Tuning a nanobody against a plant SUMO

The starting design is a nanobody modelled against small ubiquitin-related modifier (SUMO) from a flowering plant. Its CDR3 loop lies along a strand of the target, while CDR2 faces a neighbouring helix.

Target sequence: MSGVNRDNGKKPAAAAADEQRSTDVNLKVKSQKRKTMYFRMKRDTPLQELIDVYSKRYDIYNFRFLFNGQGINPKLTAIQSGMKDGDEIDAMLHVDGGGGRLVQ

Starting nanobody: QGQLVESGGGLVQPGGSLRLSCADAGDTSGLFSMAWYRQAPGKERELVARIFSDGNIRYADFVKGRFTISRDNAKSTLYLQMNSLKPEDTAMYYCARIDMGDVVRFYWGQGTRVTVSA

The two are predicted to dock like this:
Amino acid sequence: MSGVNRDNGKKPAAAAADEQRSTDVNLKVKSQKRKTMYFRMKRDTPLQELIDVYSKRYDIYNFRFLFNGQGINPKLTAIQSGMKDGDEIDAMLHVDGGGGRLVQ
Amino acid sequence: QGQLVESGGGLVQPGGSLRLSCADAGDTSGLFSMAWYRQAPGKERELVARIFSDGNIRYADFVKGRFTISRDNAKSTLYLQMNSLKPEDTAMYYCARIDMGDVVRFYWGQGTRVTVSA
């Protein structure tokens, strides 16, 4: 007796197969005049790594790195900073903000 | 697929020294950077030192000359010489490799534990 029917009611959700928990996050870093650099990082990697690599690539060590207009905290990871796969970080030079200060 | 294997951790008294090693069993040619990170219990993982593919080096401020990173390309091994160790250096120490390609990719080892205690 037994006619077991293995009906898979599951949707085949494109299963996007996130096969599982990918532990990587893909990020882009853009600036006004430079090519986009692409980063694939483990989700526990501090953003300082991305900052160091980007700054070294262009030999510029005073970029400000912004995500959604806010400066990023280099000690945090992308996930702790609210970033998702495919998100973009803007690398801005300090002077690009136009900012002479009155008291300098 | 390269595997990073750290070694050299252990128990040491304050003021002592340890030398950590990180063997990279994968491809040892090409452009890549390497770094040491550490993580104490309850704290975030933080950079200790990095050596870029061109040989330039960056240290975290807390190192203050006590640690020296170096790389022996012939042996595919990254080192961290740690001198004047303090209890606050107690942490799990991780080796990291950063491959420079069309997409920059980061990898970690499993870590080696350093305990500085009287």
């Amino acid at each position: 007796m037994s006619g077991v029917n293995r009906d898979n009611g599951k949707k085949p959700a494109a299963a996007a197969a996130d096969e599982q928990r990918s532990t990587d996050v893909n990020l882009k870093v853009k600036s006004q005049k430079r090519k986009t650099m692409y980063f694939r990082m483990k989700r526990d990697t501090p953003l300082q790594e991305l900052i160091d690599v980007y700054s070294k690539r262009y030999d510029i060590y005073n970029f400000r790195f912004l995500f959604n207009g806010q400066g990023i905290n280099p000690k945090l990871t992308a996930i702790q900073s609210g970033m998702k796969d495919g998100d973009e970080i803007d690398a801005m030079l300090h002077v690009d903000g136009g900012g002479g200060r009155l008291v300098q | 697929q390269g595997q990073l294997v750290e070694s050299g951790g252990g128990l040491v008294q304050p003021g002592g020294s340890l030398r950590l090693s990180c063997a990279d069993a994968g491809d040892t040619s090409g452009l890549f950077s390497m770094a040491w990170y550490r993580q104490a219990p309850g704290k975030e993982r933080e950079l200790v030192a990095r050596i870029f593919s061109d040989g330039n080096i960056r240290y975290a401020d807390f190192v203050k000359g006590r640690f020296t990173i170096s790389r022996d390309n012939a042996k595919s091994t990254l080192y961290l010489q740690m001198n004047s160790l303090k209890p606050e250096d107690t942490a799990m120490y991780y080796c990291a490799r950063i491959d420079m390609g069309d997409v920059v990719r980061f990898y970690w080892g499993q870590g080696t534990r350093v305990t500085v205690s009287a």

All structures and binding changes here are computed, and none has been confirmed by measurement. Numbering runs sequentially along each chain rather than by an antibody scheme, and residues belong to the binder unless marked as the target's.

In CDR3, V104 forms backbone hydrogen bonds with target Y38 and R40, and F106 adds another to target R40. The side chains of V103, V104 and F106 gather around target F39. In CDR2, R50 forms salt bridges with target E49 and D52, R58 with target D52, and D54 with target K56. Framework residues Y37, R45 and W108 meet the region where the strand leads into the helix. Each round edits the current lead, the best design so far.

Round 1 tries R50Y, and computed binding goes down. The arginine lies against target E49 and D52 and pairs with both acids. Tyrosine has no positive charge to offer them, a likely reason for the loss, although the variant cannot be placed reliably enough to read its contacts.

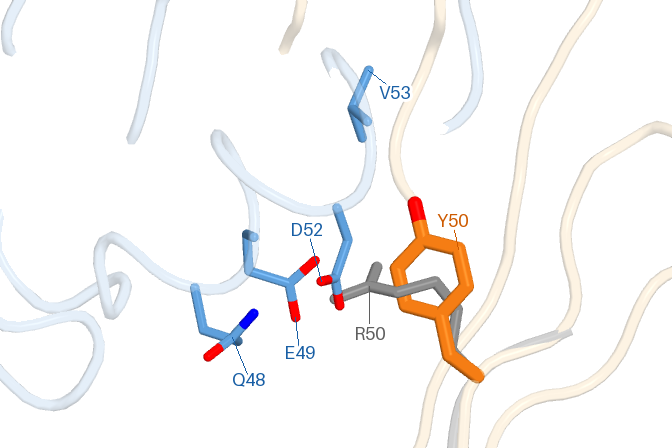
R50Y is overlaid on the earlier pose near target Q48, E49, D52 and V53, with the old side chain gray, the new one orange and target residues blue. Each close-up shows one of several predicted models, with close polar atoms joined by dashes; some don't hold up in repeat predictions, and the text doesn't count them.

Round 2, R50K/D102L, is strongly disfavored by the calculation. Lysine keeps the charge at position 50 but lacks the broad guanidinium group that may let arginine engage two acids at once. D102 only grazes target Y38 before the edit. The new pose is uncertain, and either edit could be responsible.

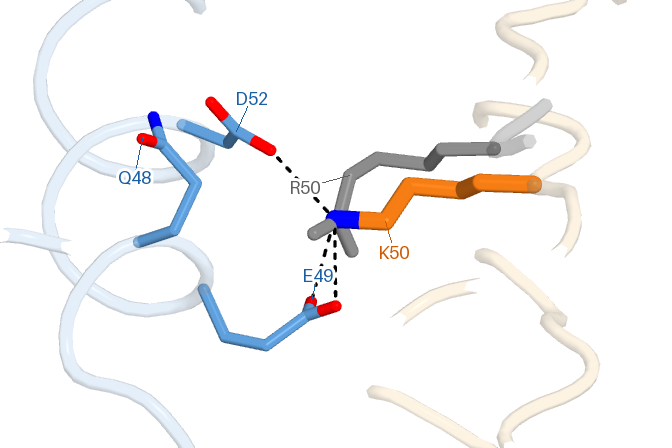
R50K is shown with target Q48, E49 and D52.

Round 3 makes F106I, and the modelled interface improves greatly. Phenylalanine rests on target F39, M41 and E49. Isoleucine keeps the backbone bond to target R40 and the contacts with target M41 and E49, but trades target F39 for T45. Nearby, R45 settles against target P46. A compact, beta-branched side chain seems to fit better between strand and helix than a ring does. This variant becomes the current lead.

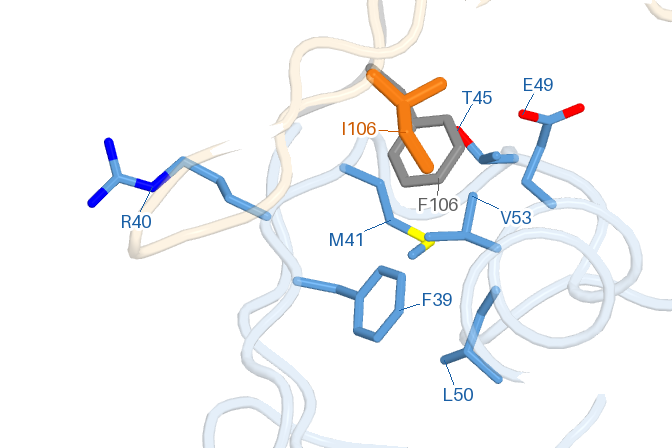
F106I is shown among target F39, R40, M41, T45 and E49.

In round 4, R58S/R105G is expected to hurt badly. Serine loses the salt bridge from position 58 to target D52, and glycine gives up most of the packing between R105 and target R40. Glycine may also loosen the stretch of CDR3 that pairs with the target strand. R45 gains a salt bridge to target D44, evidently too little to compensate, and the two edits' costs cannot be separated.

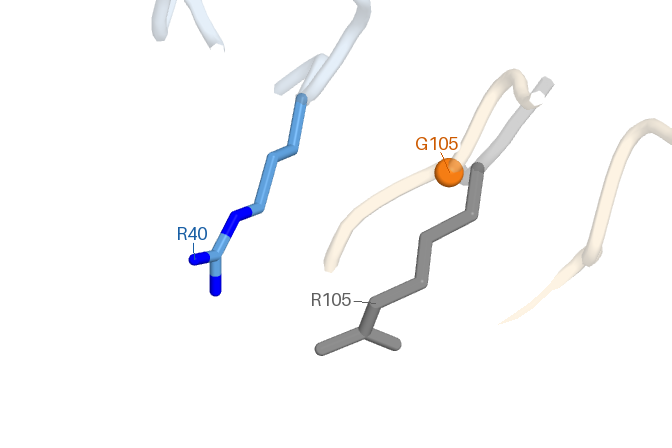
R105G is shown beside target R40.

With D102V in round 5, computed binding falls sharply. Both side chains merely brush target Y38, and R45 gains a salt bridge to target D44, so the contacts do not explain the result. One possibility is that aspartate supports a turn in CDR3 that valine suits poorly.

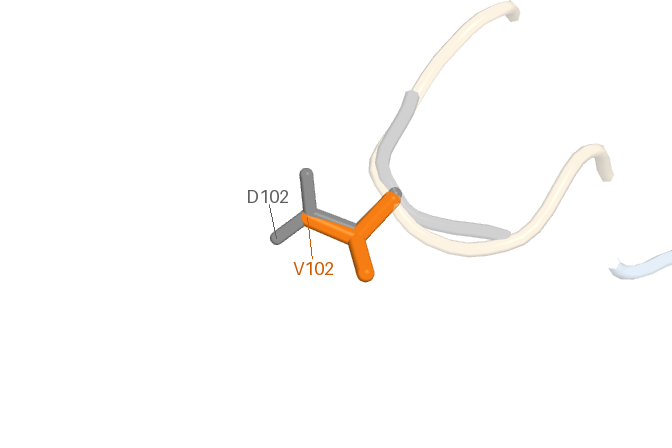
D102V is shown with no target residue near enough to draw.

Round 6 introduces F52Y/N56I, which the calculation favors. Tyrosine leans on target K56 as phenylalanine does, and position 56 stays at the fringe of that same lysine. R58 loses its salt bridge to target D52. These contacts offer no clear reason for the gain, and neither edit can take the credit alone. Both join F106I in the current lead.

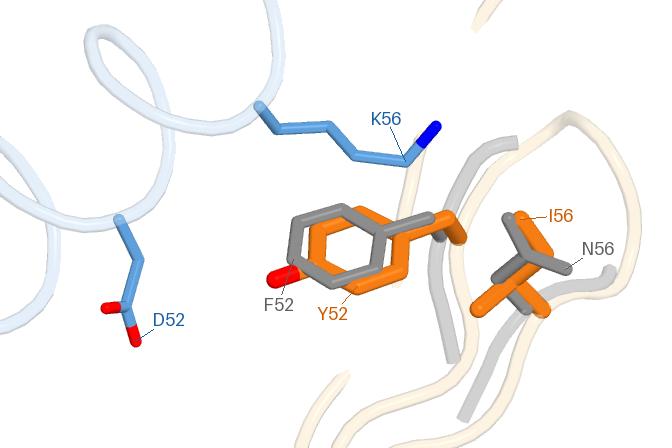
F52Y/N56I is shown with target D52 and K56.

Round 7 tests I106L, and the modelled interface deteriorates severely. Leucine retains the backbone bond to target R40 and the packing on target M41, but loses target T45 and E49. The binder shifts, taking Y37 off target P46 and breaking a salt bridge between E46 and target K75. Since leucine and isoleucine are isomers, the site appears sensitive to where the side chain branches.

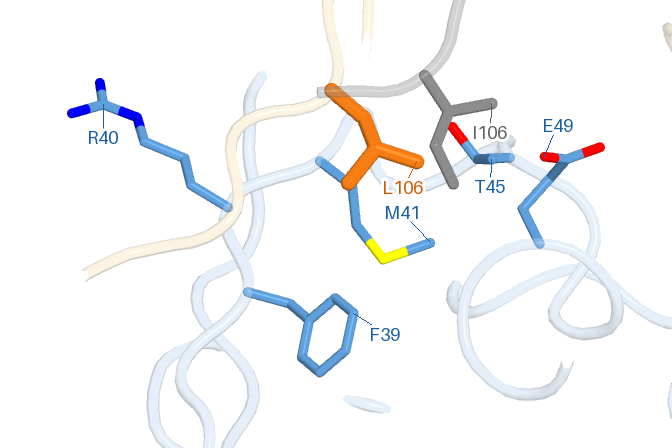
I106L is shown among target F39, R40, M41, T45 and E49.

Y52E, in round 8, is expected to hurt. Glutamate still lies against target K56 but forms no salt bridge with it. Meanwhile target D52 exchanges its salt bridge with R50 for one with R58. An added acid may disturb the charge pairing along this helix, even with a lysine close by.

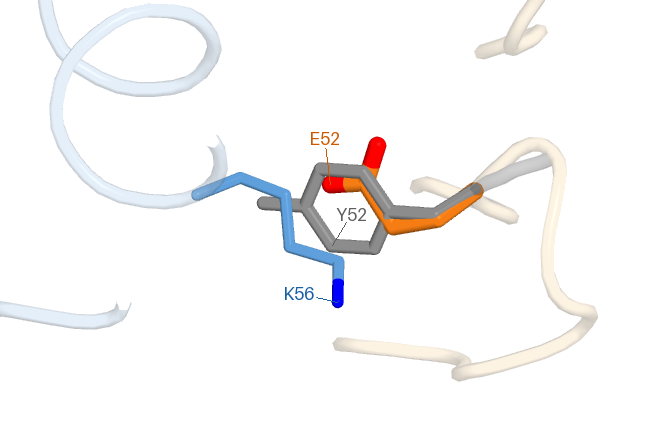
Y52E is shown beside target K56, with the old binder overlaid on the new pose.

Round 9 combines G101D/R105D, and computed binding drops steeply. D105 turns a packing contact with target R40 into a salt bridge, while position 101 has no lasting contact in either form. However, the binder moves, I106 leaves target T45, and E46 loses target K75. Replacing glycine might restrict the loop, though neither edit is tested alone. An attractive new charge pair does not guarantee a better design.

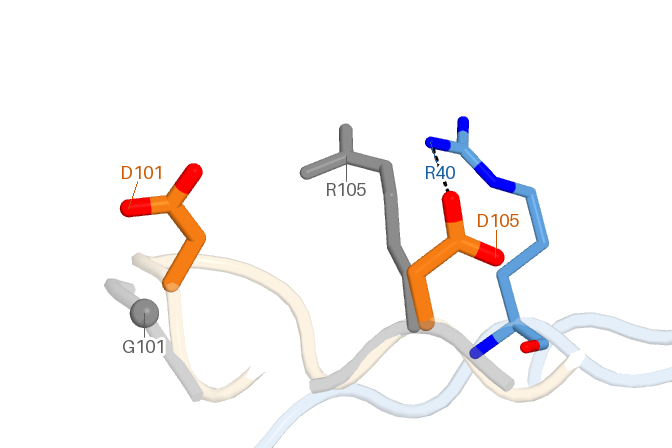
G101D/R105D is shown with target R40, the old binder overlaid on the new pose.

In round 10, V103E/I106L is heavily disfavored by the calculation. Valine covers target Y38, F39 and R40, whereas glutamate misses target F39. Leucine keeps the backbone bond, but of isoleucine's packing partners it holds only target E49. I106L is already costly alone, so this round cannot show how much V103E adds.

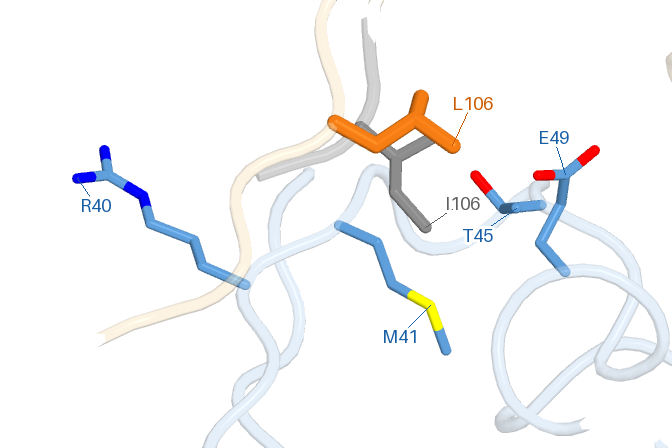
I106L is shown with target R40, M41, T45 and E49.

Round 11 makes I98K/V103M, and computed binding goes far down. In the current lead, I98 touches target E49 and V103 sits on the strand, but the variant has no dependable pose to compare. Lysine might seem a natural partner for the acid, yet either of the longer side chains could crowd the interface.

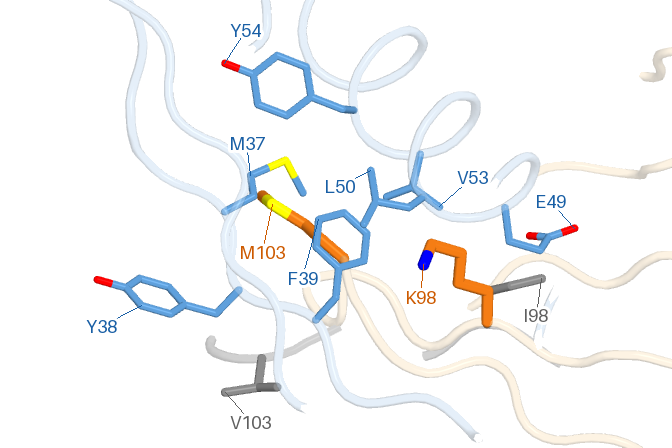
I98K/V103M is overlaid on the earlier pose near target M37, Y38, F39, E49 and V53.

With Y52N/D54F in round 12, the modelled interface deteriorates markedly. Both positions let go of target K56, removing the ring's packing and the aspartate's salt bridge together. The binder repositions, gaining CDR3 contacts but shedding framework contacts with target P46, K75 and Q80. This suggests that the hold on target K56 helps set the binder's orientation.

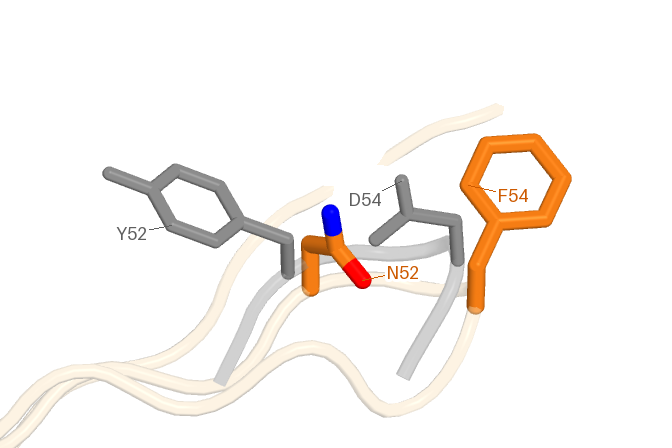
Y52N/D54F is shown with the old binder overlaid on the new pose and no target residue near enough to draw.

Round 13, R50A/D54G, is expected to hurt greatly. The edits remove the side chains that pair with target E49 and D52 and with target K56, and no trustworthy pose emerges. Losing the charge match to the helix is a plausible cause, though each edit's share is unknown.

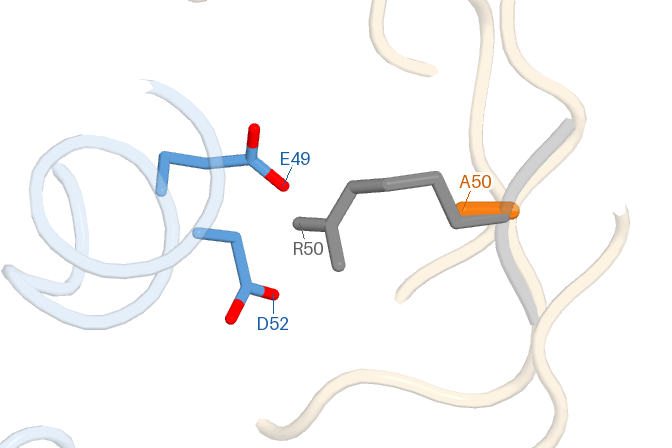
R50A is overlaid on the earlier pose beside target E49 and D52.

Round 14 tries R50E/I106V, which the calculation strongly disfavors. Glutamate puts a negative charge where arginine meets target E49 and D52, and valine has one carbon fewer to fill the space by target M41, T45 and E49. Repulsion and looser packing are both inferences, because the variant's placement is unresolved.

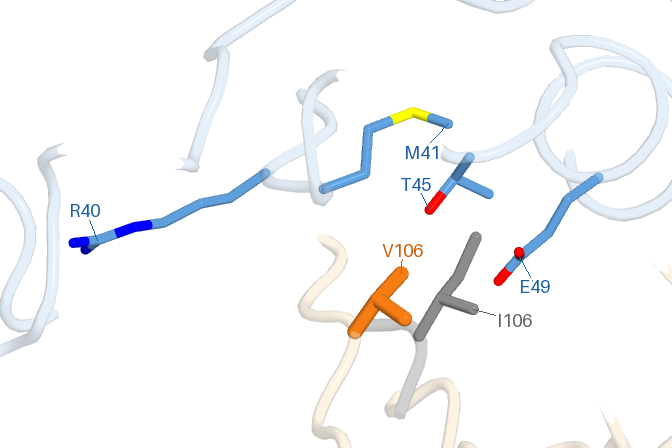
I106V is shown with target R40, M41, T45 and E49.

Round 15 brings G30N/I98V, and computed binding goes up. Position 30 makes no stable contact before or after. At position 98, isoleucine's contact with target E49 gives way to valine's with target V53. Around it, F32 comes to rest on target V53 and K56, and M100 moves from target V53 to M37. The smaller residue may let its neighbours repack, although N30 could also act by reshaping CDR1. Both edits enter the current lead.

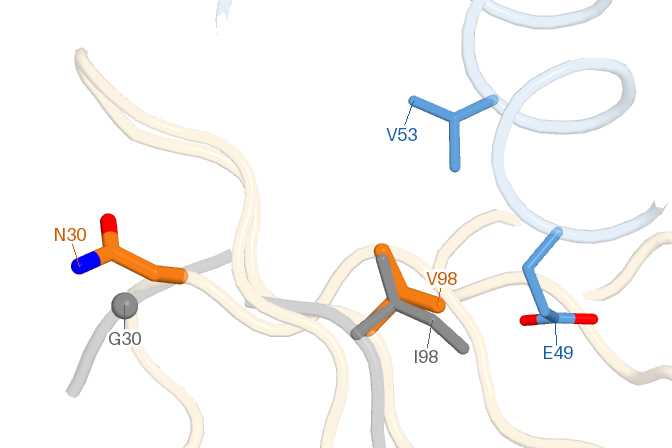
G30N/I98V is shown with target E49 and V53.

In round 16, L31V/R58N leaves computed binding about the same. Position 31 has no persistent contact either way, and R58 by now only skims target Y61, so asparagine has little to give up. Y52 loses its hydrogen bond and packing with target D52 at no evident net cost. The current lead stays.

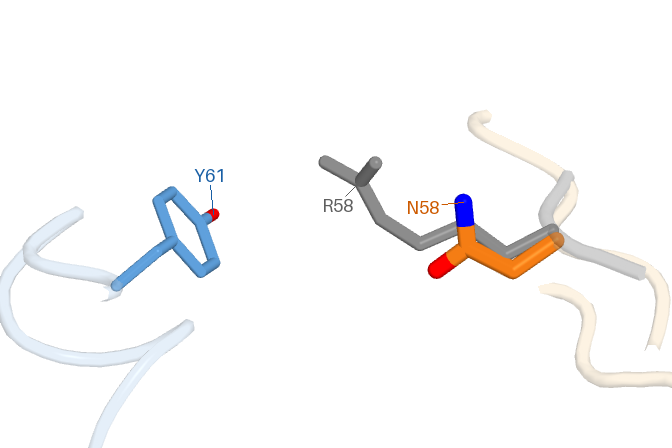
R58N is shown near target Y61.

Round 17 pairs S33A/R58N, and the calculation has no clear preference. Neither serine nor alanine at position 33 engages the target, and the faint contact between R58 and target Y61 disappears. V98 picks up target E49, while Y52 loses target D52 and V104 loses target V53. These changes seem minor or offsetting, and the edits are not kept.

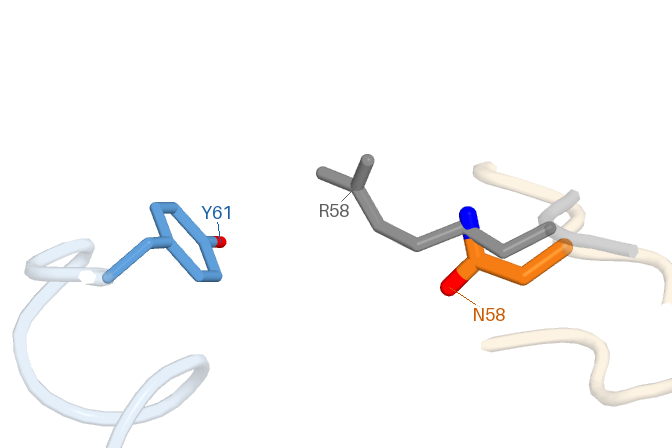
R58N is shown alongside target Y61.

The best design overall is the one from round 15, carrying G30N/F52Y/N56I/I98V/F106I. The calculation strongly favors it over the start, and its interface is predicted with confidence.

Final nanobody: QGQLVESGGGLVQPGGSLRLSCADAGDTSNLFSMAWYRQAPGKERELVARIYSDGIIRYADFVKGRFTISRDNAKSTLYLQMNSLKPEDTAMYYCARVDMGDVVRIYWGQGTRVTVSA

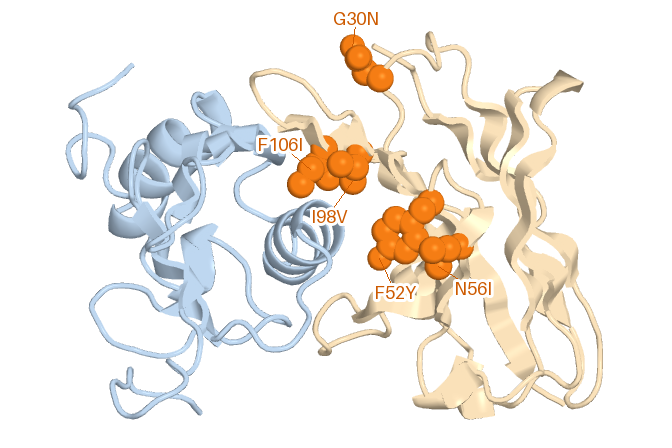
The final complex is shown with the target pale blue, the binder pale orange and the side chains that differ from the start as orange spheres.

Against this target, the predictions favor a CDR3 that pairs with the strand at target Y38 and R40 through the backbone of positions 104 and 106, with V103 and V104 covering target F39. The clearest side-chain preference is isoleucine at 106, set against target M41, T45 and E49. Along the helix, the favored design has arginine at 50 for target E49 and D52, plus an aromatic ring at 52 and aspartate at 54 for target K56. F32 and a small hydrophobic residue at 98 cover target V53, while Y37, R45 and W108 surround target P46. The evidence at positions 54, 98 and 103 comes only from paired edits, and positions 31, 33 and 58 look tolerant in the final design.

The predictions argue against replacing R50, placing leucine or phenylalanine at 106, or putting glutamate at 52. They also counsel caution with G101, D102 and R105: every variant that alters one of them fares much worse in the calculation, even though the first two hardly meet the target.